Q: How does a small protein satisfy the backbone hydrogen bonds of an exposed strand edge while covering the partly nonpolar helices beside it? That is the problem posed by this site on a fluoroacetyl-CoA-specific thioesterase-like domain-containing protein from Bacillota.

The target: MTLDIGLSFEKEITVNETNIASRFEEGLPDVFSTPDMIQEMESASYRLLKETLPENQTSVGTHVNVSHDKSLRVGQVVHVKAVVIDIDRKKVTFSVTATSDEDIVGRGTHSRFIIDKE

The starting 68-residue minibinder: MSLEEFREMKMKQHALDSRLMAKRIAKGAEEIILKNESFEFEDDIVTGTFNWEYKVRGETFDITITLS

Predicted starting complex, target first:
């Protein structure tokens, strides 16, 4: 697998007691949390790079610009997709989306910087 | 709830979310510091922009998180 613009990674998440907002603070609703949505977007981006980079390289996140547009409840399924839209030397930028039943749940961009492992 | 109260609630939510995300993204970092935060309002849309700094093996990285 070669890192190029247009390469994508997808994953599916089910909303449950481990990824709802009420987990973080009392009084927050039982809906899919924004931090978990973005974590899944980052995870998809990270795994995409992990599968394409040499073993002596990894990546760190440097930019997140995301809107969370729809609330989801326990039991709903979320499809998360990361697509490479730009590569500038060691900086890789992804289009990231989360959808459920064809509705946009959240979307935006995420950038990662490639670094050498020790 | 008033518009002002709603905006304050969203600002607090974005700030909490940004901190949780920064900690996750900078996992393994020596330290993580919030350098700047700003908010923009358009009707009931609250946009927060947060600039974080972290270090990995002595190298400094910046992360910008924008939530809306």
């Amino acid at each position: 697998m070669t890192l190029d613009i247009g390469l994508s990674f997808e994953k599916e998440i089910t909303v449950n007691e481990t990824n709802i907002a009420s987990r973080f603070e009392e009084g927050l609703p039982d809906v899919f949390s924004t931090p978990d949505m973005i974590q899944e977007m980052e995870s998809a981006s990270y795994r995409l790079l992990k599968e394409t980079l040499p073993e002596n390289q990894t990546s760190v996140g440097t930019h997140v610009n995301v809107s969370h547009d729809k609330s989801l409840r326990v039991g709903q399924v979320v499809h998360v997709k990361a697509v490479v839209i730009d590569i500038d030397r060691k900086k890789v930028t992804f289009s990231v989306t989360a959808t459920s039943d064809e509705d946009i749940v959240g979307r935006g961009t995420h950038s990662r910087f490639i670094i050498d492992k020790e | 709830m008033s518009l002002e109260e709603f905006r304050e609630m969203k600002m607090k939510q974005h700030a909490l979310d940004s901190r949780l995300m920064a900690k996750r993204i900078a996992k393994g970092a020596e330290e993580i510091i919030l350098k700047n935060e700003s908010f923009e309002f358009e009707d009931d849309i609250v946009t927060g922009t947060f600039n974080w700094e972290y270090k990995v093996r002595g190298e400094t990285f910046d992360i910008t998180i924008t939530l809306s």

A: The binder pairs its third strand with that edge and lays its first helix against target Phe24, Thr34, Pro35 and Ile38. All structures and binding effects here are computed, not measured.

Q: Would the binder bind better or worse after T66I?

A: Better, by prediction, so this design becomes the current lead. Both residues pair their backbone with target Val64 and Val66 and rest against target Asn65, though binder Ile65 loses its packing on target Val64. Isoleucine keeps threonine's strand-friendly branching and replaces its hydroxyl with hydrocarbon, which may pack better here.

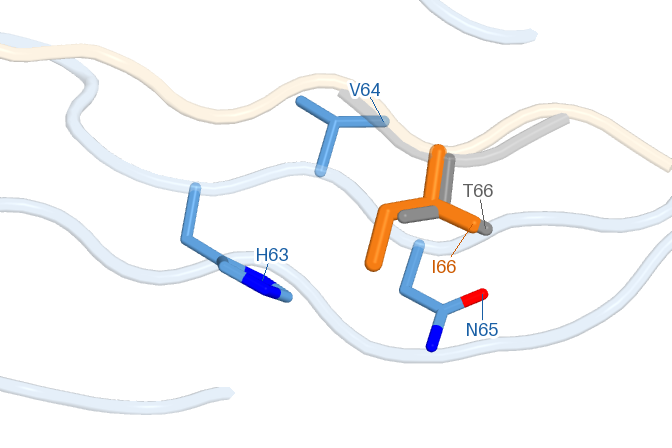
T66I beside target His63, Val64 and Asn65, with the old side chain gray, the new one orange and target residues blue. Each close-up shows one of several predicted models, with close polar atoms joined by dashes; the description keeps to bonds found in a majority of the models.

Q: Compare L67V with the current lead: which binds more tightly?

A: The current lead is predicted to. Leu67, on the third strand, only grazes target Ile38 and Val66, while valine grazes target Thr34 and Val66. The shorter side chain may fill the space less well, but such faint contacts settle little.

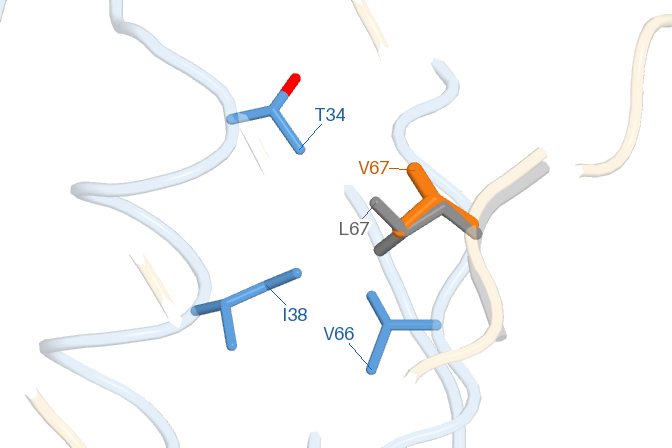
L67V near target Thr34, Ile38 and Val66.

Q: Will I66K let the binder engage the target more strongly?

A: No, less strongly in the prediction. Lysine preserves the strand pairing and the contact with target Asn65. The cost may come from putting a flexible, charged chain where a branched, nonpolar one sits.

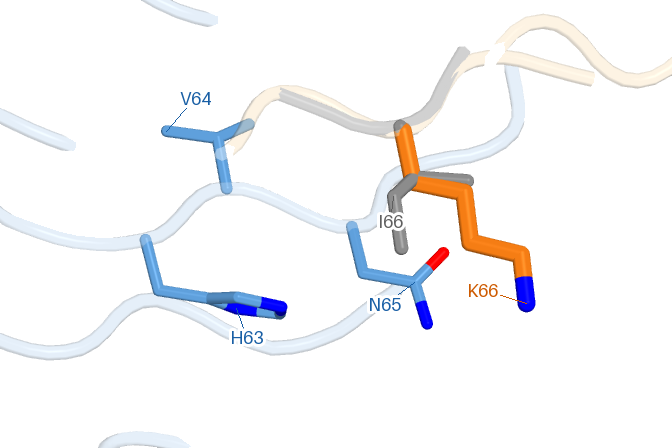
I66K beside target His63, Val64 and Asn65.

Q: I only have budget for mutations that improve binding. Does L20I qualify?

A: It qualifies; predicted binding rises sharply, and the current lead takes it on. In the first helix, either isomer lies against target Phe24 and Pro35. With the partners unchanged, a plausible inference is that isoleucine's shape fits those two nonpolar rings better.

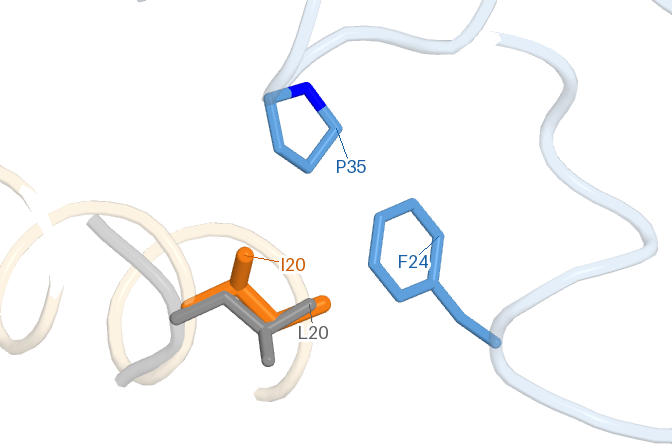
L20I against target Phe24 and Pro35.

Q: In what direction, if any, would S68L move binding?

A: Steeply downward, as modelled. Ser68 ends the binder's third strand with backbone hydrogen bonds to target Val66 and His68. Leucine gains packing on target Ser67 but loses the His68 pairing, suggesting that the strand's end loosens.

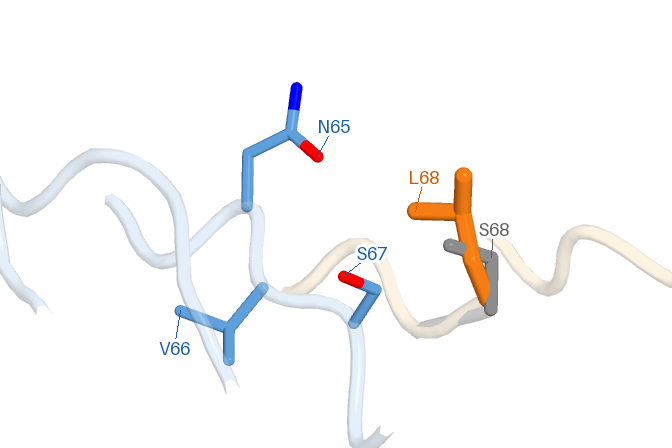
S68L beside target Asn65, Val66 and Ser67.

Q: Would the binder hold on better or worse after R24T?

A: Worse, the predictions say. From the first helix, Arg24 forms a salt bridge with target Asp36 and hydrogen bonds to target Gln39 and the backbone of target Pro35. Threonine keeps only the packing on Gln39. Losing that polar network probably outweighs any relief from the like charge of target Arg23.

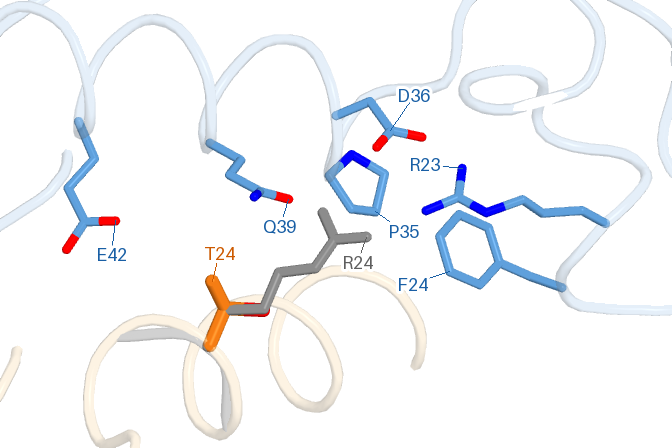
R24T among target Arg23, Pro35, Asp36 and Gln39.

Q: Which binds more tightly, the D62S design or the current lead?

A: Neither; their predicted binding is equivalent. Asp62 lies in the pairing strand but only brushes target Thr62, and serine brushes target Gly61 and Thr62. Elsewhere, contacts are both gained and lost, with no evident net benefit.

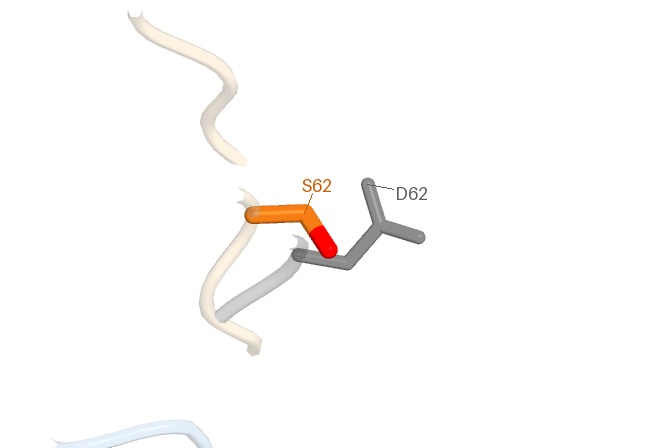
D62S, with no target residue close enough to draw.

Q: Will Q13L give the binder a stronger hold?

A: No, the expected hold is about the same. Gln13, in the first helix, has no steady target contact. Leucine just reaches target Leu28, probably burying too little surface to matter.

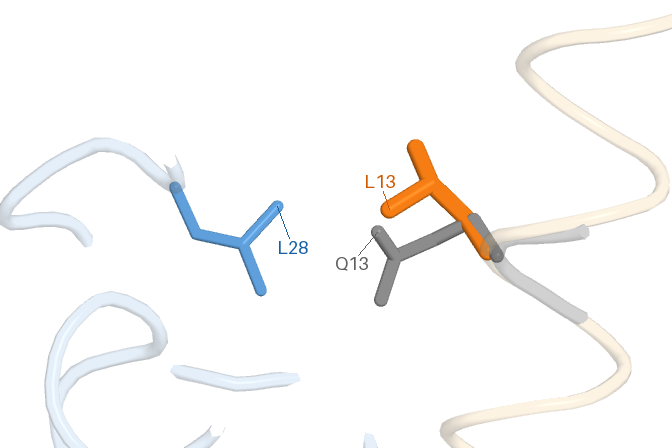
Q13L near target Leu28.

Q: Does I66E earn a place in my budget?

A: It doesn't; computed binding goes down. Glutamate keeps the strand pairing and the packing on target Asn65, and even adds a hydrogen bond to target His63. Since both charges lose to isoleucine, this position seems to prefer a nonpolar, strand-favoring residue.

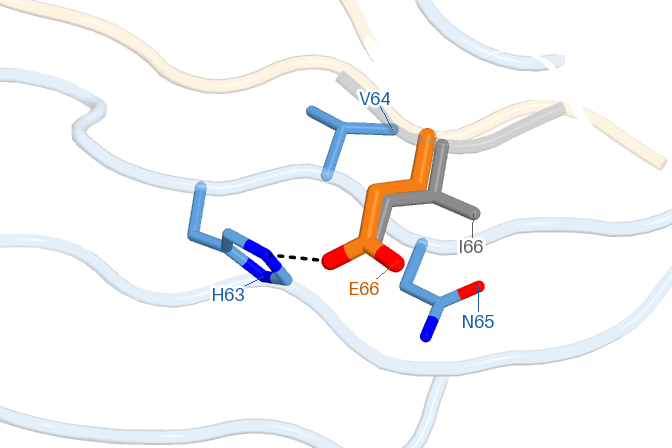
I66E beside target His63, Val64 and Asn65.

Q: Which way, if any, would Y54R move binding?

A: It is predicted to stay put. Tyr54, on the second strand, hydrogen-bonds to the backbone of target Gly61. Arginine instead leans on target Val60, while binder Ile63 loses contact with target Thr62. These changes may offset one another.

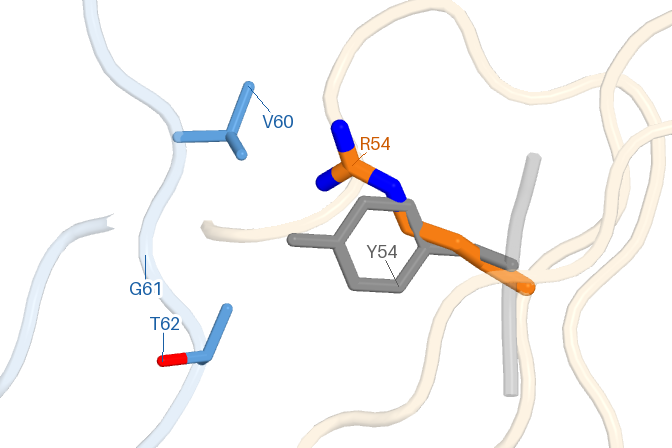
Y54R near target Val60, Gly61 and Thr62.

Q: Would the binder do better or worse with D17P?

A: Far worse, by prediction. Both residues sit against target Thr34 and Pro35, so the contacts don't explain it. Proline lacks the backbone amide hydrogen that a helix relies on, and probably distorts the binder's first helix.

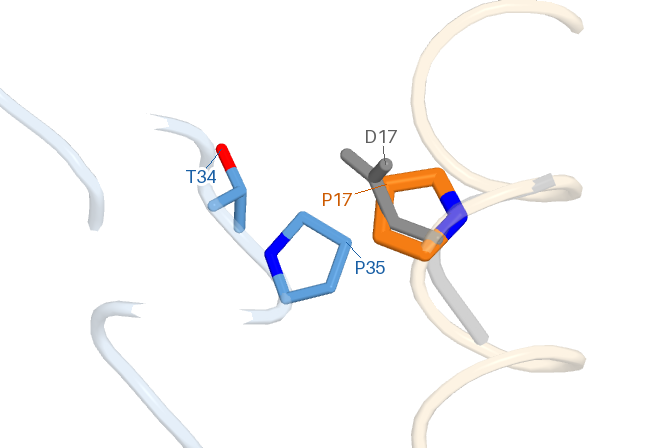
D17P against target Thr34 and Pro35.

Q: Set R57Y beside the current lead: which holds more tightly?

A: Neither; they look alike as modelled. Arg57, in a binder loop, hydrogen-bonds to the backbone of target Asp116 and lies along target Lys117 and Glu118. Tyrosine meets target Thr58 and Ile115 instead, apparently an even trade.

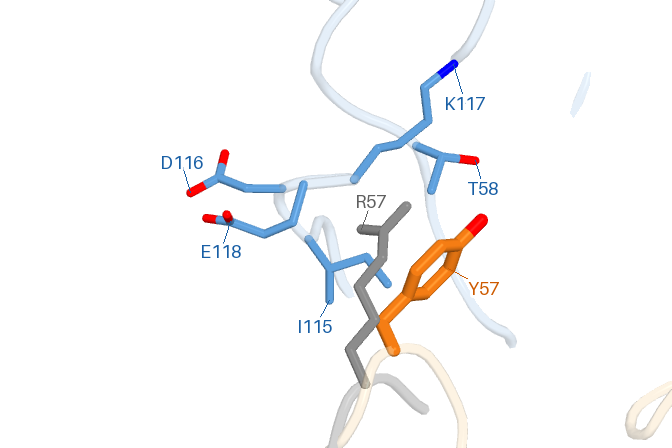
R57Y among target Thr58, Ile115, Asp116, Lys117 and Glu118.

Q: Will S68Y make the binder engage more strongly?

A: No, it is expected to engage less strongly. Tyrosine packs against target Val66 and Ser67 but, like leucine, gives up serine's backbone pairing with target His68. Extra bulk seems a poor substitute for that pairing.

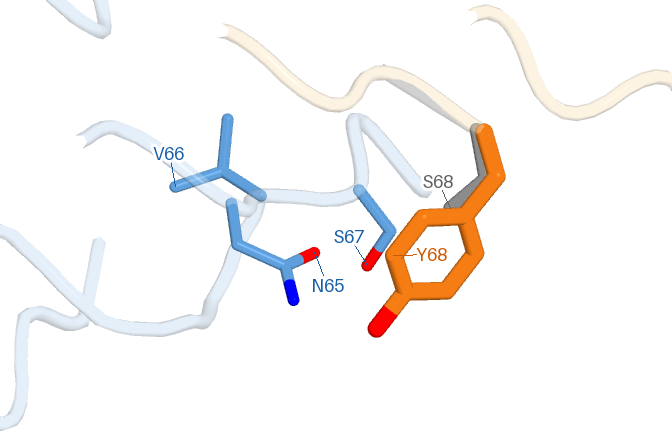
S68Y beside target Asn65, Val66 and Ser67.

Q: If I pay only for improvements, does D17Y qualify?

A: It doesn't; predicted binding is flat. Tyrosine covers target Thr34 and Pro35 as aspartate does, and binder Leu16 picks up target Glu25. The negative charge thus looks dispensable, which supports a backbone explanation for proline's penalty.

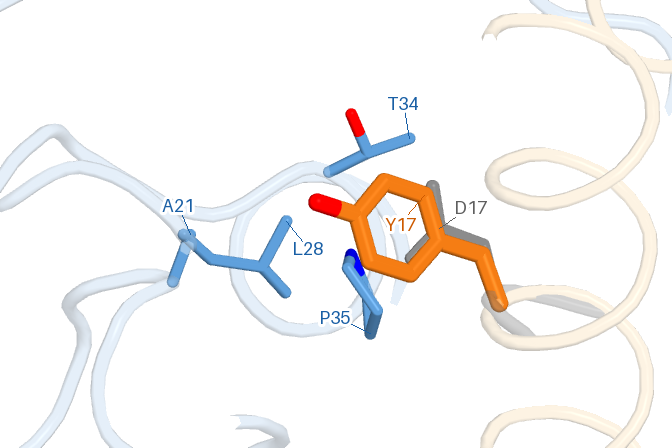
D17Y near target Ala21, Leu28, Thr34 and Pro35.

Q: Where, if anywhere, does R57G take binding?

A: Nowhere; the prediction stays level. Glycine gives up arginine's contacts with target Asp116, Lys117 and Glu118 and makes no lasting ones itself. Together with the tyrosine result, this suggests that the loop side chain contributes little.

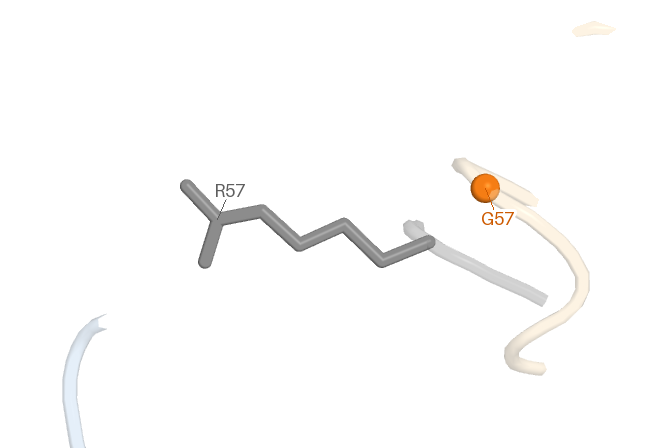
R57G, with the old binder laid onto the new pose and no target residue close enough to draw.

Q: Would the binder bind better or worse after L67W?

A: Much worse, as computed. Leucine only skims target Thr34, Ile38 and Val66, whereas tryptophan presses against all three. Its large ring may crowd the space between the target's helix and strand, so added contact need not mean a better fit.

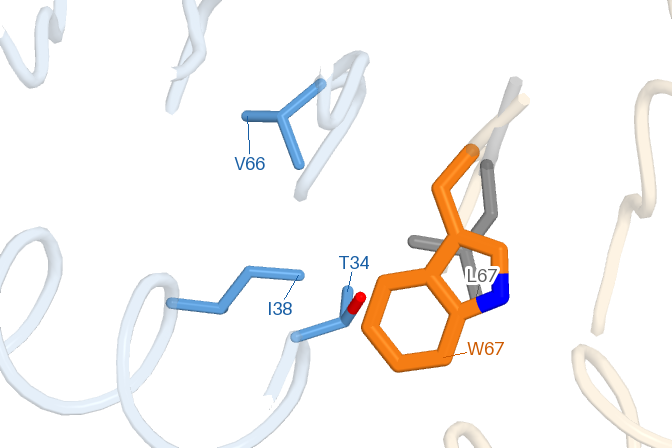
L67W against target Thr34, Ile38 and Val66.

Q: Between the M21L design and the current lead, which binds more tightly?

A: The M21L design, by prediction, and it becomes the current lead. Both side chains reach from the first helix to target Pro35 and Ile38. Leucine is less flexible, so it may lose less freedom on settling into this nonpolar patch.

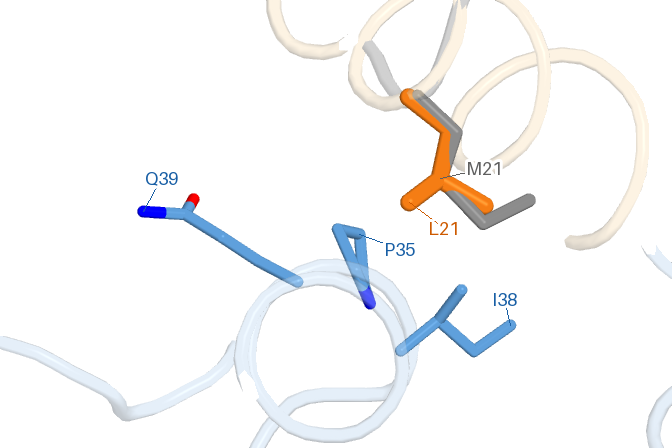
M21L near target Pro35, Ile38 and Gln39.

Q: Will I63L let the binder grip more strongly?

A: Yes, more strongly as modelled, so it joins the current lead. Either residue on the third strand rests on target Thr62, leaving the gain unexplained by contacts. Moving the branch away from the backbone may ease the local fit.

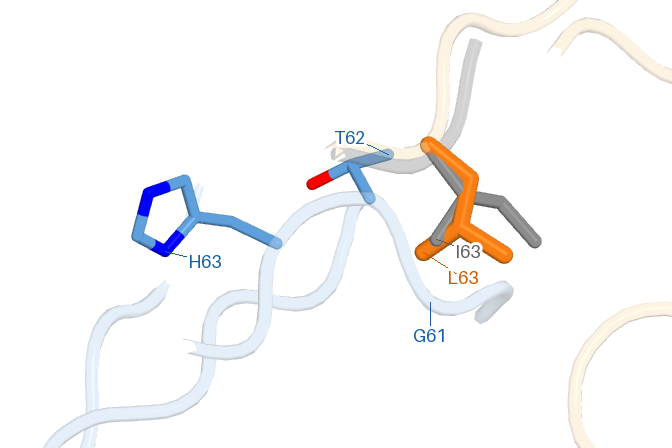
I63L beside target Gly61, Thr62 and His63.

Q: Does L67V, made on this current lead, merit my budget?

A: It doesn't; expected binding is flat, and Leu67 stays. Both residues lightly touch target Ile38 and Val66. Valine's earlier penalty is absent, so its effect may depend on the surrounding mutations.

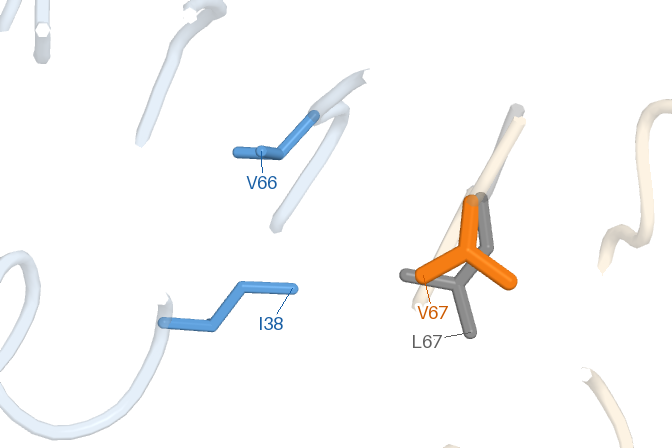
L67V near target Ile38 and Val66.

Q: Which design ranks highest overall?

A: The one carrying L20I+M21L+I63L+T66I. It is predicted to bind far better than the start, and its interface is modelled with confidence.

Its sequence: MSLEEFREMKMKQHALDSRILAKRIAKGAEEIILKNESFEFEDDIVTGTFNWEYKVRGETFDLTIILS

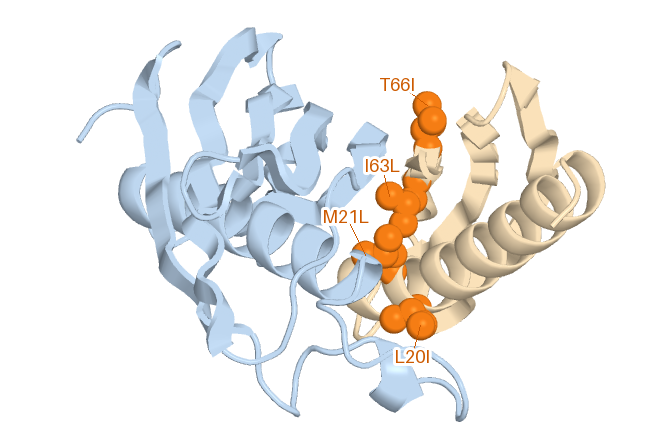
The final complex, with the target pale blue, the binder pale orange and the side chains of L20I+M21L+I63L+T66I as orange spheres.

Q: What does this target want from a binder?

A: The predictions favor an intact helix with well-fitted nonpolar side chains: Ile20 on target Phe24 and Pro35, and Leu21 on target Pro35 and Ile38. Beside them, the long, positive Arg24 reaches target Asp36 and Gln39.

They also favor a strand paired through binder Thr64, Ile66 and Ser68, with leucine at 63, a branched nonpolar residue at 66, moderate size at 67 and small serine at 68. Binder Phe61 covers target Val60, Phe113 and Ile115, though no mutation tests its contribution. Binder positions 13, 54, 57 and 62 tolerate the substitutions tried without gaining from them.

The predictions argue against proline at binder position 17, shortening Arg24 to threonine, either charge at 66, tryptophan at 67 and bulk at 68. Every predicted gain comes from a side chain that keeps its target partners and changes its shape or polarity.